# Mutating a minibinder against a putative CHY-type zinc-finger protein

The target is a putative CHY-type zinc-finger protein from Corynebacterium renale.

Target sequence: MPIIGINTDHAGRCAHWHSDADVVANKCAACQEFFACYLCHNALRNHTFAPMPLDQEAVMCGSCGYRMDYRAYTGRRACPGCGHSFNSGCQNHGNLYFDLGNT

Starting minibinder: SEAKKERVYNRVFKKLAKKYIAEAKKLGVKTKKEAERLLMKKQHAMFMIITKELPKHEAMDMVHELFKNLVKVLDKELN

A model of the two together, with the target as the first chain:
């Protein structure tokens, strides 16, 4: 299951987010591919990252490949599948990756 | 600090506006949609420039503000 990005390692750490915990990949609703981050997507595609519906398994742990939807992902500090730490700061950008209604 | 963010923003905006107006003209960018597409591909570069001076999530926020305002500048200059 490939994770697309700029200078991306096997777990999806990219040129922009490359701490040990930066292993969360998000699926773009338009191109249906997993990207290391929003900036990687926009640099490599001809459209803005399309936020995913909340009930789709659009989040992947790059360490082990475990897939989850928004509800299973939100608030987690580590992968349910393998226990690898997640960067909690990424939760602050959920609006970029998920269709939250923006109200 | 807010003063530092404003100085970084103003300097980067001036530099990038000049650069991207020239690039847009060279590429024949004519519409707002084309300007958005061009600048969307540059967000990566904006982030890499800003993170030399600001923390990553502040840089991410600034990239979004830069993008919005640079689209306006290109739209104005090309129409």
């Amino acid at each position: 299951m490939p994770i697309i990005g700029i200078n991306t390692d096997h777990a999806g750490r990219c040129a922009h987010w490359h701490s040990d915990a930066d292993v969360v990949a998000n699926k773009c609703a338009a191109c249906q591919e997993f990207f290391a981050c929003y900036l990687c997507h926009n640099a490599l595609r001809n459209h803005t990252f399309a936020p995913m519906p909340l009930d789709q398994e659009a989040v992947m742990c790059g360490s082990c490949g475990y897939r989850m939807d928004y509800r299973a992902y939100t608030g987690r500090r580590a992968c349910p599948g393998c226990g690898h730490s997640f960067n909690s700061g990424c939760q602050n950008h959920g609006n970029l990756y998920f269709d939250l209604g923006n109200t | 600090s807010e003063a530092k963010k404003e100085r970084v923003y103003n300097r980067v905006f001036k530099k990038l506006a000049k650069k991207y107006i020239a690039e847009a003209k060279k590429l024949g960018v004519k519409t707002k949609k084309e300007a958005e597409r061009l600048l969307m591909k540059k967000q990566h570069a904006m982030f890499m420039i800003i993170t030399k001076e600001l923390p990553k999530h502040e840089a991410m926020d600034m990239v979004h503000e830069l993008f919005k305002n640079l689209v306006k500048v290109l739209d104005k200059e090309l129409n």

All structures and effects described here are computed predictions, and none has been checked by experiment.

Round 1. The starting design, our first parent, is mutated from phenylalanine 47 to isoleucine. Phe47, in the binder's second helix, packs against the target's His16, Trp17 and Leu39. Predicted affinity decreases, and the parent stays. The variant has no reliable modelled pose, but a shorter, branched side chain probably cannot replace a flat ring here.

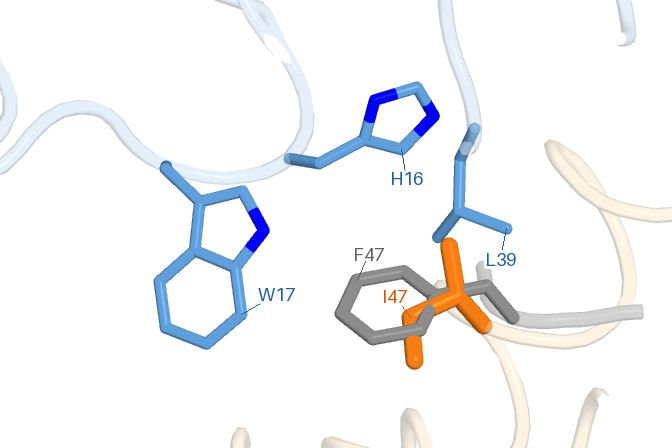
Phenylalanine 47 to isoleucine beside target His16, Trp17 and Leu39, with the old side chain gray, the new one orange and target residues blue. Each close-up shows one of several predicted models, with close polar atoms joined by dashes; the description keeps to bonds found in a majority of the models.

Round 2. Four mutations come together: lysine 41 to arginine, phenylalanine 47 to valine, methionine 48 to aspartate and methionine 60 to alanine. On the target, Lys41 hydrogen-bonds to Asn46 and the backbone of Ala43 and Arg45, while Met48 grazes Ala15 and His16. Phe47 packs as before, and Met60 lies against Tyr38, Leu39 and His93. Predicted affinity falls sharply, and the variant is dropped. It cannot be placed with confidence. Lost hydrophobic bulk is a plausible cause, though no single mutation can be blamed.

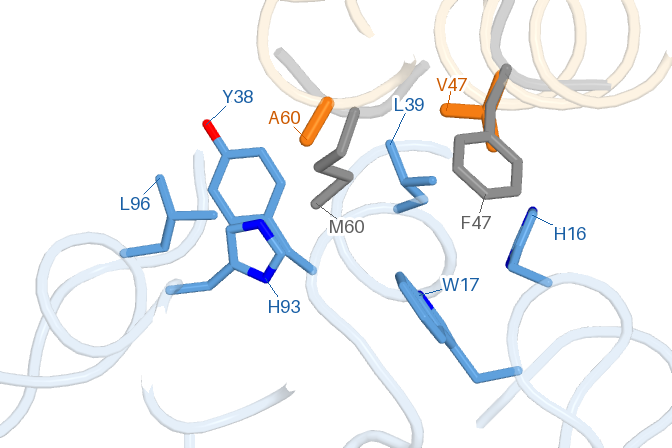
Methionine 60 to alanine and phenylalanine 47 to valine, overlaid on the parent's pose near target Trp17, Tyr38, Leu39 and His93.

Round 3. The mutation is methionine 60 to phenylalanine, in the third helix, where Met60 touches the target's Tyr38, Leu39 and His93. Predicted affinity rises greatly, and this becomes the parent. Phe60 keeps those neighbors, adds target Trp17, Cys37, Leu96 and Tyr97, and forms a backbone hydrogen bond with Tyr38. Binder His57 also gains hydrogen bonds to target Asn87 and His93. The ring appears to fill an aromatic-rich pocket that methionine only partly occupies.

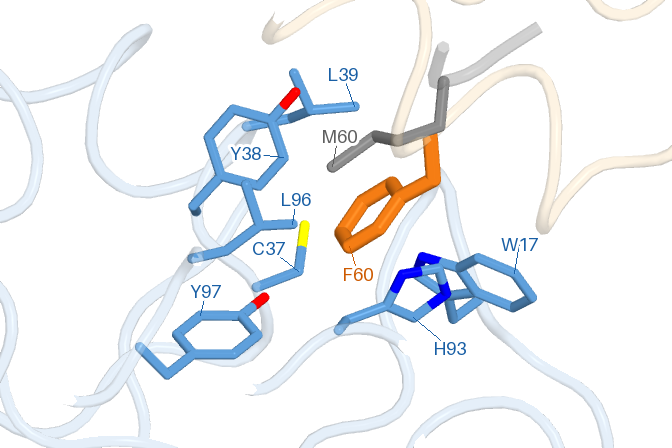
Methionine 60 to phenylalanine among target Trp17, Tyr38, Leu39, His93, Leu96 and Tyr97.

Round 4. The third helix receives lysine 56 to alanine, phenylalanine 60 to valine, valine 63 to isoleucine and histidine 64 to phenylalanine. Lys56 hydrogen-bonds to the target's His16 backbone and packs on its Trp17, while Phe60 fills the pocket. Val63 brushes target Tyr38 and Leu39, and His64 meets Leu96 and has a backbone hydrogen bond with Tyr38. The variant scores far below the parent and is discarded. Ala56 and Phe64 still pack but lose the hydrogen bonds, Ile63 has no lasting contact, and Val60 only skims the pocket. Emptying the pocket probably contributes.

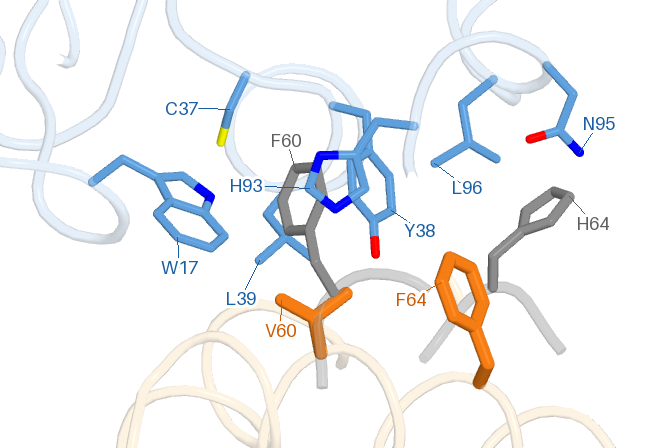
Phenylalanine 60 to valine and histidine 64 to phenylalanine near target Trp17, Tyr38, His93 and Leu96.

Round 5. Next is phenylalanine 60 to leucine, replacing the ring that spans the target's pocket from Trp17 to Tyr97. This is expected to be a much weaker binder, so Phe60 stays. Leu60 packs only on target Leu39, His93 and Leu96. Hydrophobicity alone seems insufficient without the ring's size and shape.

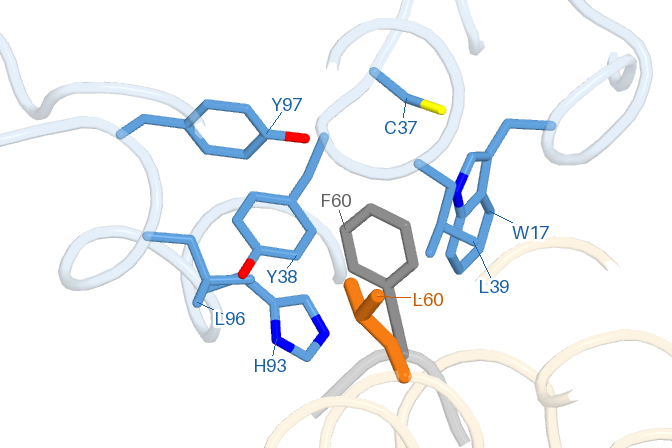
Phenylalanine 60 to leucine among target Trp17, Tyr38, Leu39, His93, Leu96 and Tyr97.

Round 6. This round combines arginine 37 to proline, glutamine 43 to methionine, phenylalanine 60 to glutamine and valine 63 to glutamine. Arg37 grazes target Asn46, Gln43 hydrogen-bonds to target Asn42, and Phe60 and Val63 sit as before. Predicted affinity decreases steeply, leaving the parent in place. No dependable pose emerges. A polar amide in the pocket and a proline in a helix are both suspects.

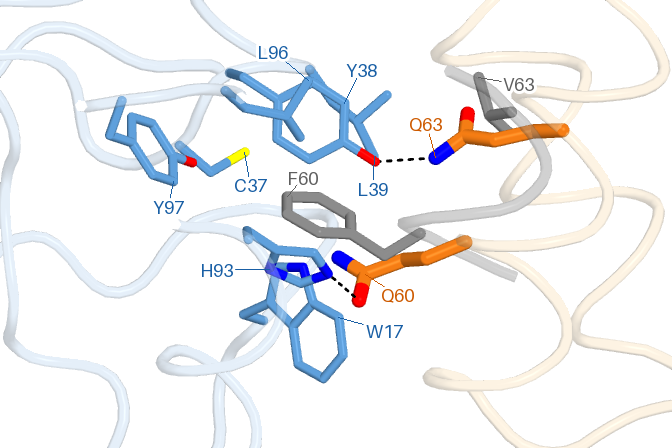
Phenylalanine 60 to glutamine and valine 63 to glutamine near target Trp17, Tyr38, Leu39 and His93.

Round 7. The mutation lysine 56 to glutamate reverses the charge of a residue that bonds to the target's His16 backbone and rests on its Trp17. The variant scores well below the parent and is set aside. Glu56 makes only glancing contact with that loop, and binder His57 loses its bonds to target Asn87 and His93. The likely reason is that lysine can donate a hydrogen bond to a backbone carbonyl, whereas a carboxylate cannot.

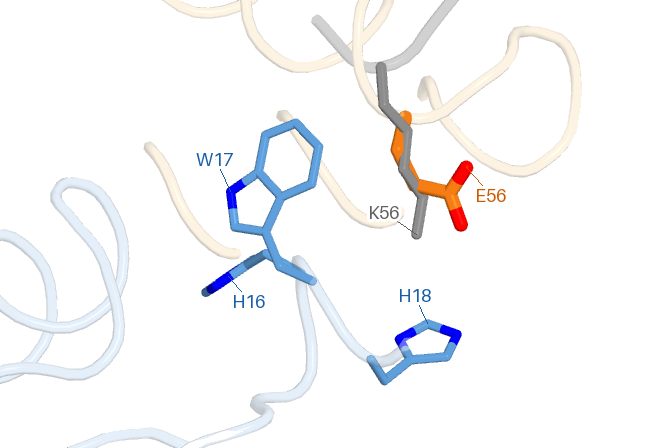
Lysine 56 to glutamate beside target His16, Trp17 and His18.

Round 8. The mutations are arginine 37 to phenylalanine, methionine 40 to serine, lysine 56 to leucine and aspartate 61 to glutamate. On the target, Arg37 grazes Asn46, Met40 covers Asn42, Asn46, His47 and Thr48, Lys56 holds His16 and Trp17, and Asp61 hydrogen-bonds to His93. Predicted affinity falls a long way, and none is kept. Phe37 gains packing on target Asn46 and His47, but Ser40 reaches only Asn42, and Leu56 and Glu61 lack their predecessors' hydrogen bonds. Together these losses may outweigh the gain.

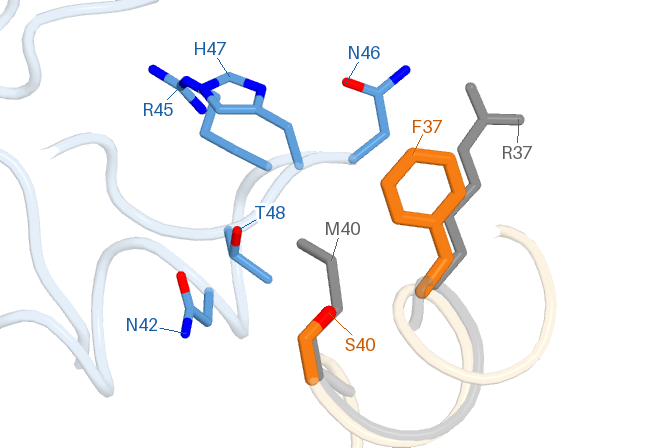
Methionine 40 to serine and arginine 37 to phenylalanine beside target Asn42, Asn46, His47 and Thr48.

Round 9. Now lysine 41 to arginine is tested alone. In this parent, Lys41 hydrogen-bonds to the target backbone at Ala43 and Arg45. A weaker binder is expected, and lysine is retained. Arg41 keeps only the bond to Arg45, suggesting that its bulkier tip fits less well despite carrying the same charge.

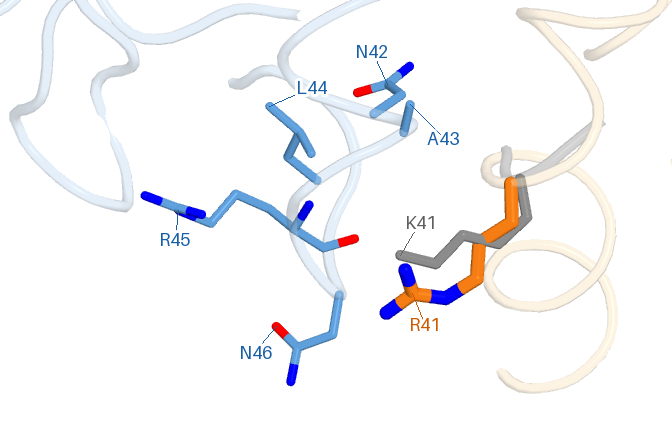
Lysine 41 to arginine beside target Ala43, Arg45 and Asn46.

Round 10. The mutation is methionine 40 to glutamine, where Met40 packs on the target's Asn42, Asn46, His47 and Thr48. Predicted affinity increases, giving a new parent. Gln40 preserves most of the packing and adds hydrogen bonds to the target backbone at Asn42, Arg45 and His47. An amide of similar length can both donate and accept, which probably suits this exposed backbone.

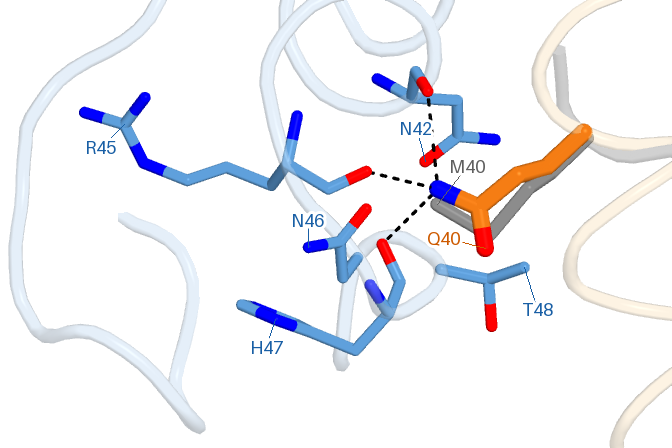
Methionine 40 to glutamine beside target Asn42, Arg45, His47 and Thr48.

Round 11. This variant carries lysine 5 to leucine, lysine 41 to serine, methionine 48 to tyrosine and aspartate 61 to glutamate. Lys5, in the first helix, has no persistent target contact. Lys41 bonds to target Ala43, Arg45 and Asn46, Met48 brushes target His16, and Asp61 bonds to target His93. The variant scores above the parent, and all four mutations carry forward. Tyr48 packs on target His16 and hydrogen-bonds to the Ala15 backbone. Glu61 bonds to target His93 and Asn95, unlike in round 8, and binder Arg37 now engages target Asn46. Leu5 and Ser41 make no steady contact. The added contacts may offset those Lys41 made, but credit cannot be divided.

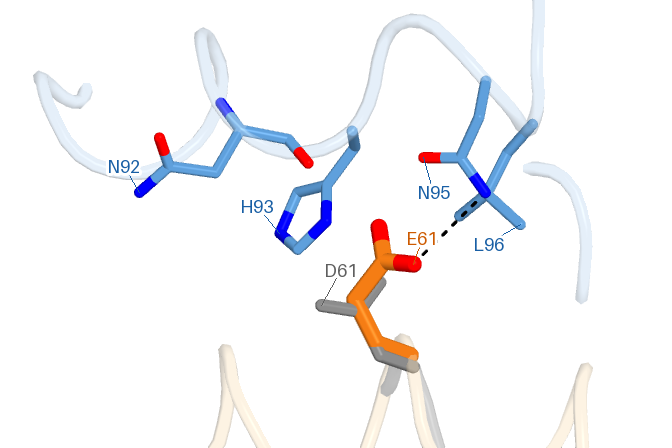
Aspartate 61 to glutamate beside target Asn92, His93, Asn95 and Leu96.

Round 12. The set is phenylalanine 47 to serine, lysine 56 to arginine, valine 63 to proline and histidine 64 to lysine. Among target residues, Phe47 touches His16 and Leu39, Lys56 holds His16 and Trp17, Val63 skims Tyr38 and Leu39, and His64 meets Tyr38 and Leu96. Predicted affinity decreases greatly, so the parent stands. The pose is uncertain; removing a ring or putting proline into the third helix could each contribute.

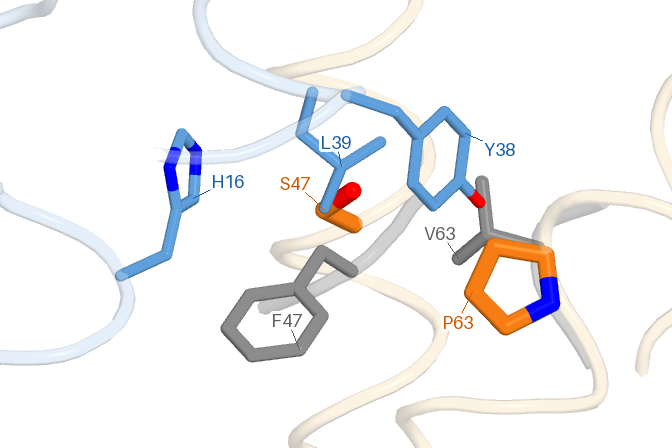
Phenylalanine 47 to serine and valine 63 to proline, overlaid on the parent's pose near target His16, Tyr38 and Leu39.

Round 13. The mutation valine 63 to alanine trims a residue that only brushes the target's Tyr38 and Leu39. The result is expected to be a far weaker binder and is not kept. Ala63 brushes the same residues, while the distant binder Arg37 loses hold of target Asn46. The local contacts do not explain so large an effect.

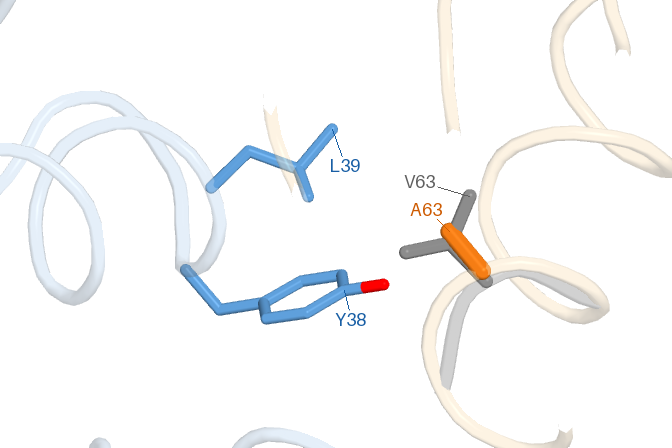
Valine 63 to alanine beside target Tyr38 and Leu39.

Round 14. With tyrosine 48 to isoleucine, the residue replaced is one that packs on target His16 and bonds to the Ala15 backbone. Predicted affinity falls, and Tyr48 stays. Ile48 makes no sustained contact, probably because it lacks both the reach and the hydroxyl.

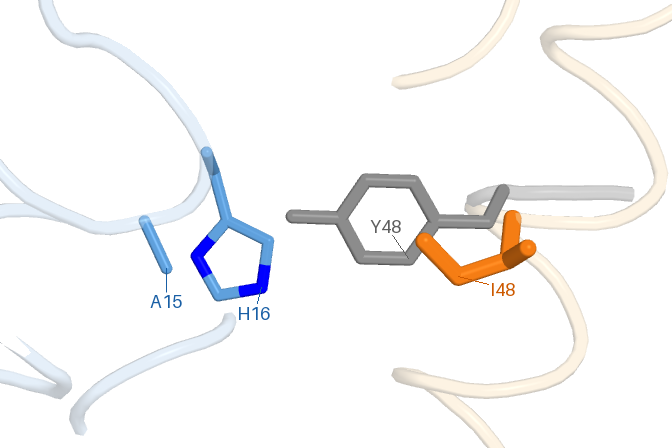
Tyrosine 48 to isoleucine beside target Ala15 and His16.

Round 15. Farther along the third helix comes phenylalanine 67 to methionine. Phe67 packs against target Thr48. The variant scores below the parent, which is retained. Met67 hardly reaches Thr48, suggesting that a broad, rigid ring covers this spot better than a flexible chain.

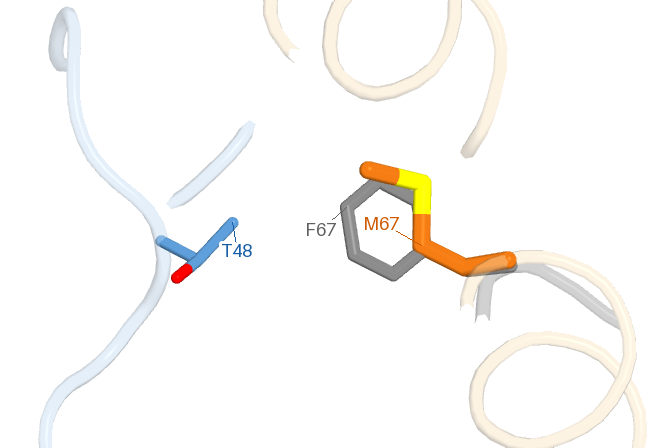
Phenylalanine 67 to methionine beside target Thr48.

Round 16. The mutation tyrosine 48 to aspartate again replaces the ring that meets target Ala15 and His16. Predicted affinity decreases sharply, and the parent is unchanged. Asp48 has no steady contact, and binder Arg37, His57 and Phe60 also lose interactions. Beyond losing the ring, placing a charge here may explain why it fares worse than isoleucine.

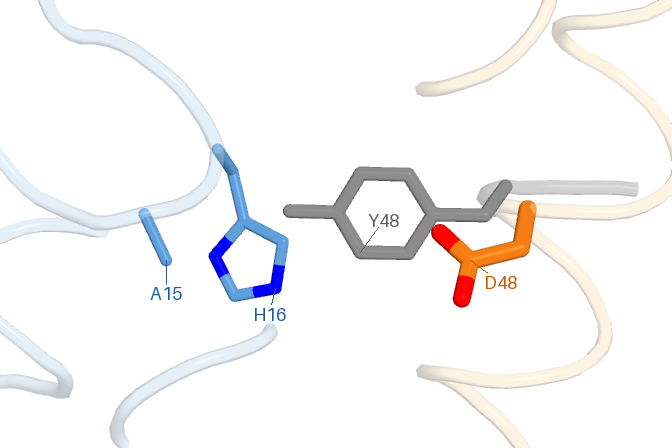
Tyrosine 48 to aspartate beside target Ala15 and His16.

The best design comes from round 11. It has a confidently modelled interface and is expected to be a much stronger binder than the start.

Final sequence: SEAKLERVYNRVFKKLAKKYIAEAKKLGVKTKKEAERLLQSKQHAMFYIITKELPKHEAFEMVHELFKNLVKVLDKELN

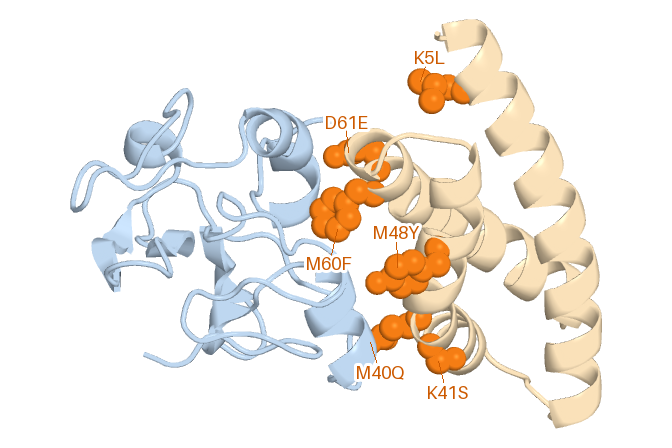
The final complex, with the target pale blue, the binder pale orange and side chains that differ from the start as orange spheres.

The predictions favor an interface carried by the binder's second and third helices. Above all, they favor phenylalanine at position 60, filling the target pocket around Trp17, Tyr38, Leu39, His93, Leu96 and Tyr97. Aromatic rings are also preferred at binder position 47 against target His16 and Leu39, at 48 (tyrosine) against Ala15 and His16, and at 67 against Thr48.

The target's exposed backbone appears to want hydrogen-bond partners: binder Gln40 for the stretch from Asn42 to His47, and binder Lys56 for His16. The binder's Arg37, Gln43, His44, His57, Glu61 and His64 add modelled polar contacts, although their separate worth is untested. Binder Val63 is worth keeping despite its light contact.

The predictions argue against aliphatic replacements for the binder's rings, acidic residues at 48 or 56, alanine at 63 and arginine in place of lysine at 41. Helix prolines appear only in combined mutations, but both of those variants score far below their parents.